The target is the flagellar secretion chaperone FliS from a candidate division Zixibacteria bacterium: MNNHLRTYQQMHISGLNQKELIVILYSGALRFIEEGRVLILKKDVPGTHEKLSKARNIFIHLLSTLDMETGGEFAIKLSSLYAYFIEKITMANATKNVEELDEIVPFIKDIKEAWEKIDINGEDIPDSKKMSRMEPVQVFSAEA

The starting nanobody, numbered sequentially along its chain, is: EVQLVESGGGLVQAGGSLRLSCVASGIISSDSILAWYRQPPGNERDWVATINGNLAIYADSVKGRFTVSRDNAKNTLYLQMNSLEPEDTATYYCWDIGNQIWGQGTLVTVSS

Predicted starting complex, target first:
Amino acid sequence: MNNHLRTYQQMHISGLNQKELIVILYSGALRFIEEGRVLILKKDVPGTHEKLSKARNIFIHLLSTLDMETGGEFAIKLSSLYAYFIEKITMANATKNVEELDEIVPFIKDIKEAWEKIDINGEDIPDSKKMSRMEPVQVFSAEA
Amino acid sequence: EVQLVESGGGLVQAGGSLRLSCVASGIISSDSILAWYRQPPGNERDWVATINGNLAIYADSVKGRFTVSRDNAKNTLYLQMNSLEPEDTATYYCWDIGNQIWGQGTLVTVSS
């Protein structure tokens, strides 16, 4: 699995700038999620909406920029994960339920670590078993 | 809400320099993730650079020639463009990814 991630990075960006961009975006999303979580507990509805919308927008951007043609099976798995994160953040904001956020944070951190550990010298990424334990792709629904 | 306004574009000779500014009307926190994009005439928007905190990253086509920076006290993002080439001709936009807000753009024309 780490060869697939390294291959994806090499095919889309020479050097490190796609990896670094992705890590910066994950770090921002995690920060916004934590801030939103705190604001839910404080019952600050407008603040919750602001922070969770920012976190969601980061994953929407990540989803929209995936290269599905050259990324193969790994890009498909990532798109499913990003859709899942978007859904849970949306639900957390709608229901003011911190458990929706607490459910996804460990997975977001695991994926971020996998990106951070990509190394031309072949350091291993957490295996695909962690990725395959994620929820099914099509559990996305809009609460209108 | 946040609005972004770019300025500093204009006509410049190849090899010249320009500095673009993007001023936010709302508060930009030091943790905001901000980016520069450009749209060459008749083409789609291309990524130029992104800054998050003190970390800046660049598209390969501009590395070594362009520098992004921010002044949080002035709510301003800068793009210093050196060694400009005709292919750098584009409308340059700043973007706040967290708020999904684009500026209106500033035109840079590089003549040979």
């Amino acid at each position: 699995m780490n060869n697939h991630l390294r291959t994806y990075q090499q095919m889309h960006i020479s050097g490190l700038n796609q990896k670094e961009l992705i890590v910066i975006l994950y770090s921002g999303a995690l920060r916004f999620i934590e801030e939103g979580r705190v604001l839910i507990l404080k019952k600050d509805v407008p603040g919750t909406h602001e922070k969770l919308s920012k976190a969601r927008n980061i994953f929407i951007h990540l989803l929209s920029t995936l290269d599905m043609e050259t990324g193969g099976e790994f890009a498909i798995k990532l798109s499913s994960l990003y859709a899942y994160f978007i859904e849970k953040i949306t639900m957390a904001n709608a229901t003011k339920n911190v458990e929706e956020l607490d459910e996804i944070v460990p997975f977001i951190k695991d994926i971020k670590e996998a990106w951070e550990k990509i190394d031309i010298n072949g350091e291993d990424i957490p295996d695909s078993k962690k990725m395959s334990r994620m929820e099914p792709v099509q559990v996305f629904s809009a609460e209108a | 809400e946040v609005q972004l306004v770019e300025s500093g574009g204009g006509l410049v000779q190849a090899g010249g320099s320009l500095r673009l500014s993007c001023v936010a009307s709302g508060i930009i926190s030091s943790d905001s993730i901000l980016a520069w994009y450009r749209q060459p005439p008749g083409n789609e928007r291309d990524w130029v650079a992104t800054i998050n905190g003190n970390l800046a990253i660049y598209a390969d086509s501009v590395k070594g020639r362009f520098t992004v920076s921010r002044d949080n006290a002035k709510n301003t993002l800068y793009l210093q463009m050196n060694s400009l080439e005709p292919e750098d001709t584009a409308t340059y936009y700043c973007w706040d990814i967290g708020n999904q807000i684009w500026g209106q753009g500033t035109l840079v024309t590089v003549s040979s």

All structures and binding effects here are computational predictions, with no experimental measurements behind them.

The first variant puts G98S+N99S into CDR3, and predicted binding is weaker. In the starting design, our template for now, the backbone of G98 hydrogen-bonds to target N57, while N99 only grazes target K54 and N57. Glycine allows backbone angles that serine may strain to reach, but the variant has no reliable pose in which to check this.

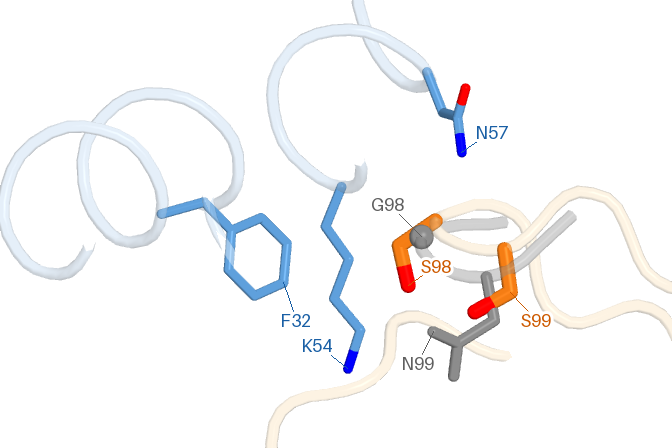
G98S+N99S beside target F32, K54 and N57, with old side chains gray, new ones orange and target residues blue. These views use one predicted model apiece and draw its polar contacts as dashes; some don't hold up in repeat predictions, and the text doesn't count them.

With D31S+T50W, predicted affinity decreases sharply. The template's D31, in CDR1, lies against target R31 and hydrogen-bonds to it through the backbone, while T50, in CDR2, rests on target L21. Serine gives up a charge beside the arginine, and tryptophan may crowd the leucine. The complex is too uncertain to apportion blame.

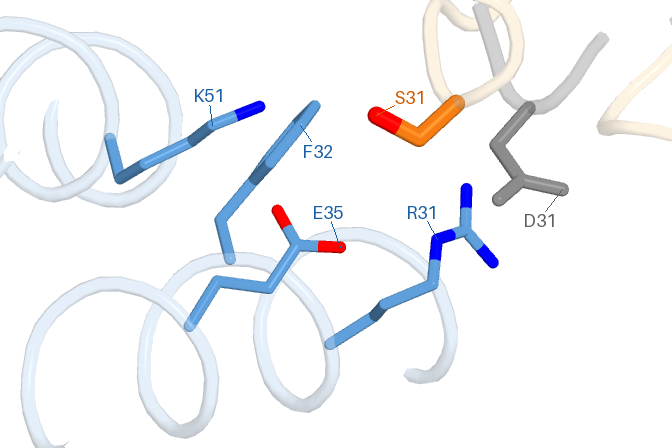
D31S with target R31, F32, E35 and K51.

T50F+I57L makes the modelled interaction much weaker. Both template residues touch target L21, and I57 also meets target E20. The replacements are hydrophobic, as would suit a leucine, so the trouble may be size or shape, though no dependable pose confirms it.

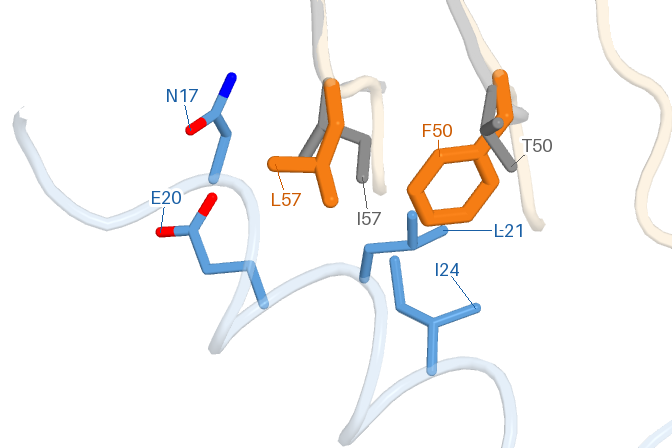
T50F+I57L laid onto the template's pose, near target N17, E20, L21 and I24.

For N52W+A59Q, both in CDR2, the predicted effect is strongly negative. N52 sits against target I24 and hydrogen-bonds to its backbone, whereas A59 has no consistent contact. Losing that short polar link to a bulky ring is the likelier cause, but the variant cannot be placed with confidence.

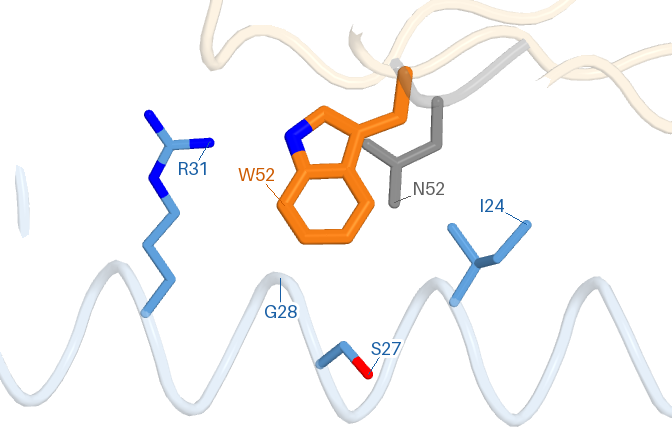
N52W with target I24, S27, G28 and R31.

T50F+N99H is expected to hurt considerably. It swaps the threonine on target L21 for a ring and alters a marginal CDR3 contact, and the docking is again unresolved. Each aromatic tried at binder position 50 has done badly, which suggests limited room, although each came with a second mutation.

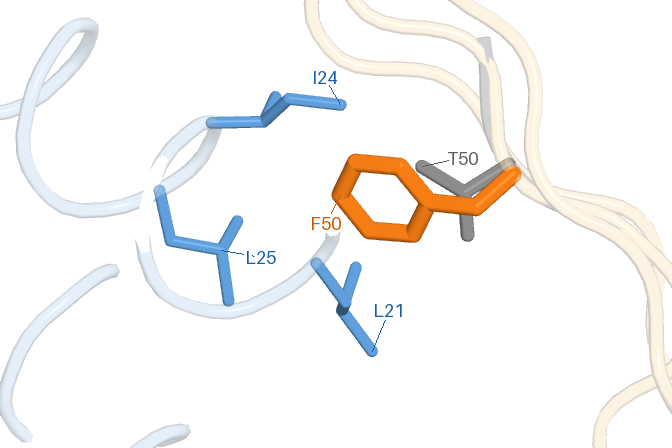
T50F laid onto the template's pose, near target L21, I24 and L25.

Predicted binding is far weaker with D31R+Y58H. The template's Y58 makes no lasting contact, but D31R puts a positive charge where an acid lay against target R31. Repulsion is a reasonable guess, with no trustworthy pose to support it.

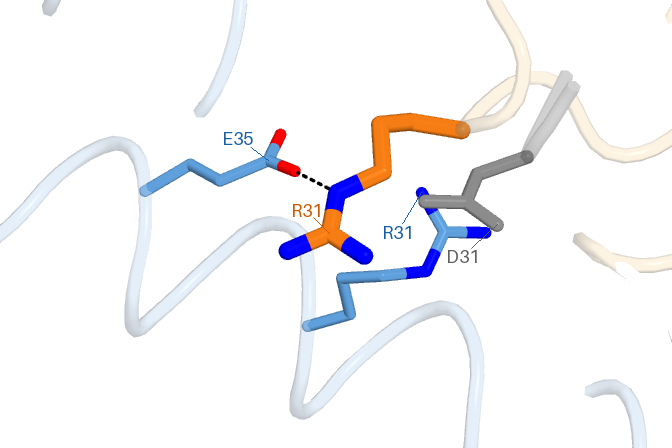
D31R with target R31 and E35.

G98K, a single mutation, decreases predicted affinity steeply. The glycine's backbone bond to target N57 implies a close approach, and lysine brings both length and a positive charge near target K54. No convincing complex emerges, so the mechanism is open, but here the loss belongs to position 98 alone.

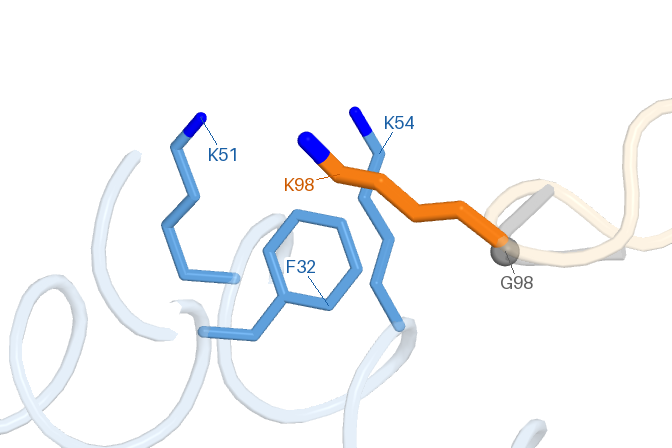
G98K laid onto the template's pose, near target F32, K51 and K54.

The modelled interaction gets much weaker with D31N+N52M. Asparagine keeps the shape of D31 without its charge, and methionine cannot reproduce the side-chain hydrogen bond from N52 to target I24. The pose is unreliable, and either loss could matter.

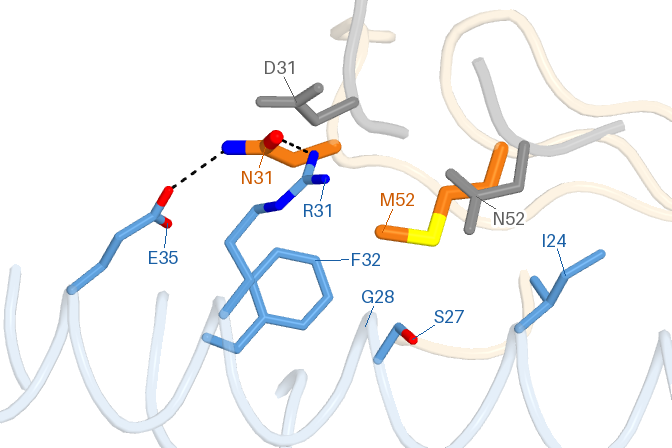
D31N+N52M with target I24, S27, G28, R31, F32 and E35.

With S32E in CDR1, predicted binding is much stronger. The serine had no regular partner, whereas the glutamate forms a salt bridge with target K54, apparently outweighing the like charge of target E50 nearby. The nanobody also shifts: L55 leaves target I24, and CDR2 picks up the target's C-terminal tail, with I51 against V137 and backbone hydrogen bonds from N54 to V137 and from A56 to E135. Some of the gain may come from this rearrangement. The variant becomes the template.

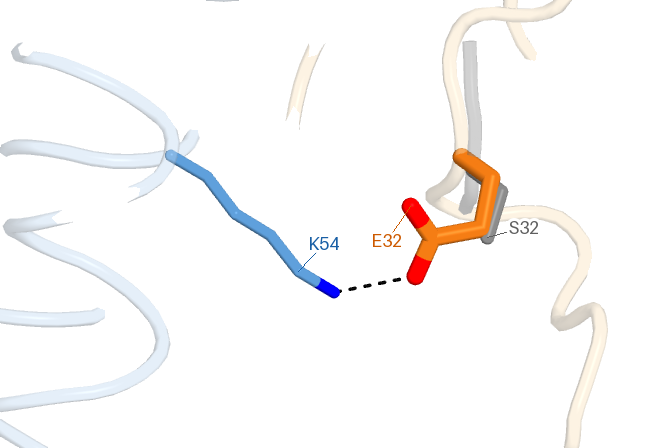
S32E and target K54, with the old binder laid onto the new pose.

N54E+L55F has a negative predicted effect. Binder position 54 keeps its backbone bond to target V137, and F55 settles on target M134, which the leucine only brushed. Binder I33 also gains target L25, but N52 loses a hydrogen bond it makes to target R31 in the template. The extra packing seems not to compensate.

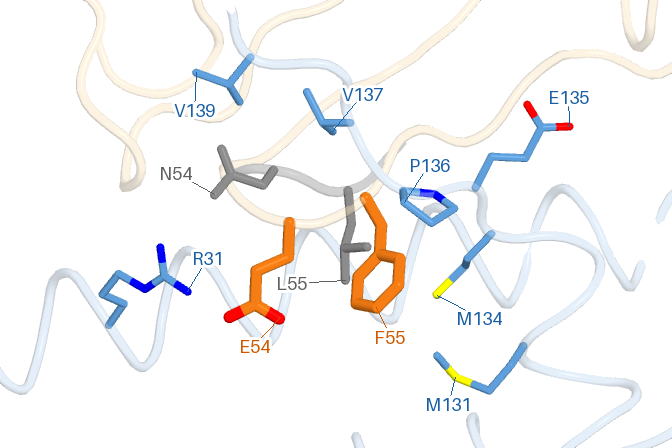
N54E+L55F with target R31, M134, E135, P136 and V137.

Predicted affinity increases with L55A+I57A. The template's I57 spans target E20, L21, I24 and M134; A57 keeps only E20, while A55 reaches I24. The pose moves, the tail contacts of binder I51, N54 and A56 disappear, and binder K63 gains a salt bridge to target E20. Smaller side chains may let CDR2 sit better against the helix, though neither alanine can be credited separately. Both go into the template.

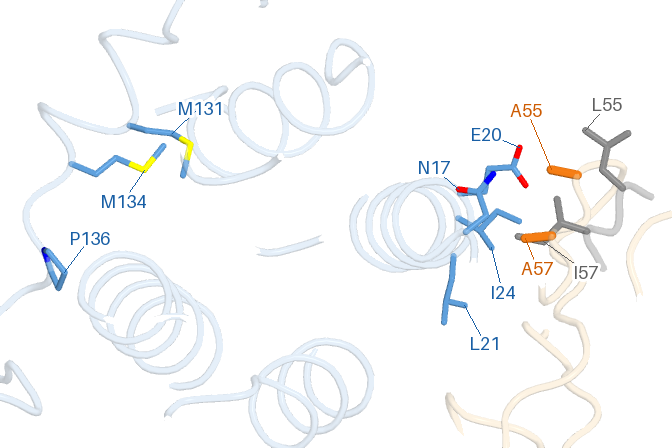
L55A+I57A with target N17, E20, L21, I24, M134 and P136.

D31E leaves predicted binding essentially unchanged. Either acid keeps the backbone bond to target R31 and sits near the like charge of target E35. The longer one reaches target K51 for a salt bridge, and binder D60 gains a hydrogen bond to target N17, but binder E32 loses its packing against target K54. These changes may simply cancel, and the template keeps D31.

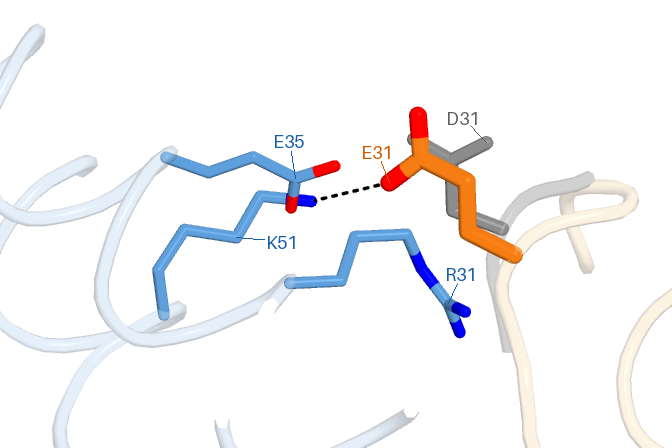
D31E with target R31, E35 and K51.

E32S+A57I restores two starting residues, and the modelled interaction gets far weaker. The salt bridge to target K54 goes, as do the bridge from binder K63 to target E20 and the contact of binder I97 with target I58. The isoleucine regains target L21 and I24, and binder Y58 makes a backbone bond to target N17, to no avail. Given what S32E did alone, losing the glutamate is probably much of the cost.

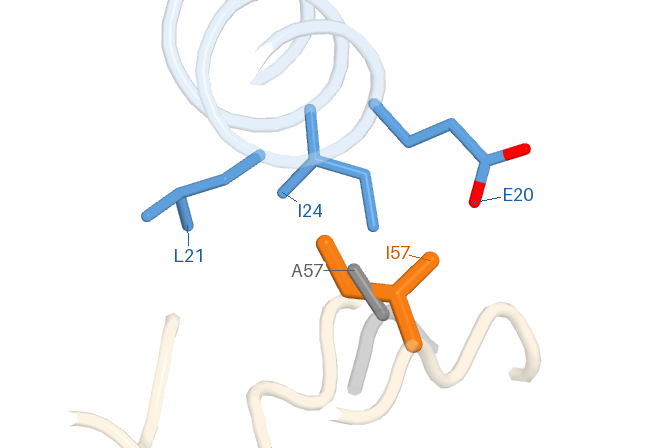
A57I with target E20, L21 and I24.

S29I+N52D is expected to help. Neither residue at binder position 29 holds a contact. At 52, the asparagine's contacts with target I24 and hydrogen bond to target R31 give way to a salt bridge with R31. Binder D31 is also no longer close to target E35, while binder E32 loses packing on target K54 but keeps its bridge. The new charge pair is the likely source of the gain, though it is not tested alone. Both mutations are carried forward.

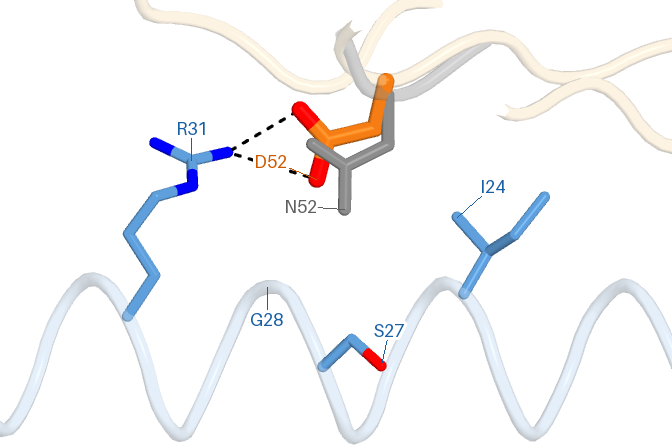
N52D with target I24, S27, G28 and R31.

With D31P+I33Q, predicted affinity decreases substantially. Proline, which has no amide hydrogen and restricts the backbone, loses the bond to target R31. Binder I33 covers target L25, G28, F32 and I58; glutamine retains only L25 and F32, and although it bonds to the backbone of target I24, it is a polar group on a greasy patch. The pose shifts, pulling binder A55 off I24 and bringing binder E32 near target F32, E35 and K51. Either mutation could be responsible.

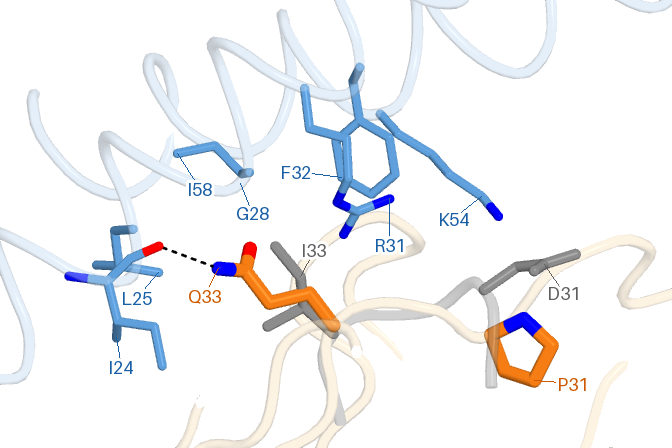
D31P+I33Q with target I24, L25, G28, R31, F32, K54 and I58.

Predicted binding is weaker for A57D+Y58R. D57 still touches target E20, but now sets one carboxylate against another, and R58 barely reaches target N17, to which the tyrosine's backbone was bonded. Target I24 trades binder A55 for T50. Repulsion and the lost bond could both contribute.

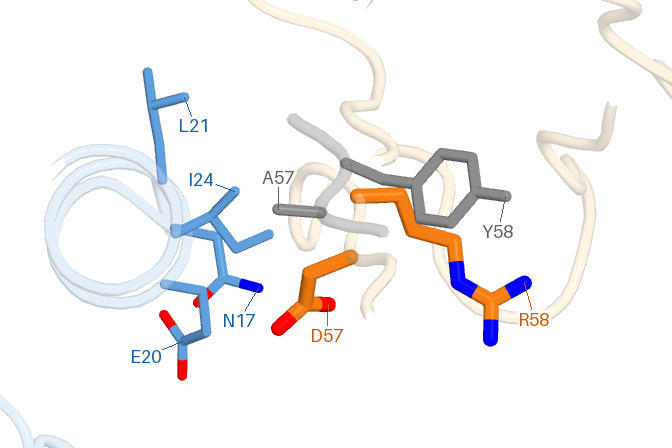
A57D+Y58R with target N17, E20, L21 and I24.

Q100D in CDR3 has a roughly neutral predicted effect. The glutamine leans on target N57 and the shorter aspartate hardly reaches it, so this contact probably contributes little. The template stays as it is.

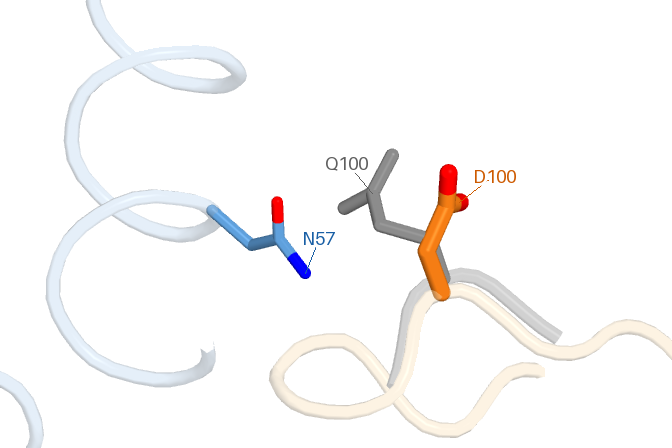
Q100D with target N57.

The best design overall carries S29I+S32E+N52D+L55A+I57A, with a confidently modelled interface and much stronger predicted binding than the start: EVQLVESGGGLVQAGGSLRLSCVASGIIISDEILAWYRQPPGNERDWVATIDGNAAAYADSVKGRFTVSRDNAKNTLYLQMNSLEPEDTATYYCWDIGNQIWGQGTLVTVSS

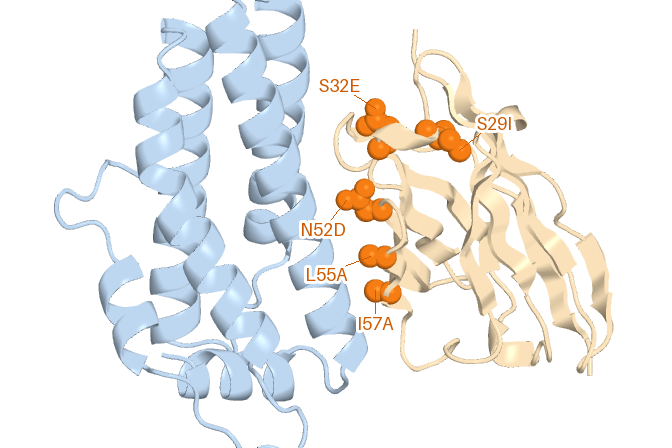
The final complex, with the target pale blue, the binder pale orange and side chains that differ from the start as orange spheres.

The predictions favor a binder that covers the hydrophobic face of these FliS helices and pairs acids with the basic residues beside it. The best-supported feature is E32, bridging to target K54, followed by D52, bridging to target R31. Binder position 31 adds a backbone bond to that arginine and accepts either aspartate or glutamate. The hydrophobic contacts come from binder I33 on target L25, G28, F32 and I58, I97 on target L25 and I58, W95 on target H61, and framework W47 on target N17 and L21.

Elsewhere, the models favor small side chains: T50 on target L21, A55 on target I24, A57 on target E20, and G98 with its backbone bonded to target N57. The backbone of binder Y58 and framework D60 hold target N17.

The clearest thing to avoid is lysine at binder position 98. On the weaker evidence of paired mutations, the predictions also disfavor aromatics at 50 or 55, large hydrophobic residues at 52, a non-acidic residue at 31, a polar one at 33, and an acid at 57 facing target E20.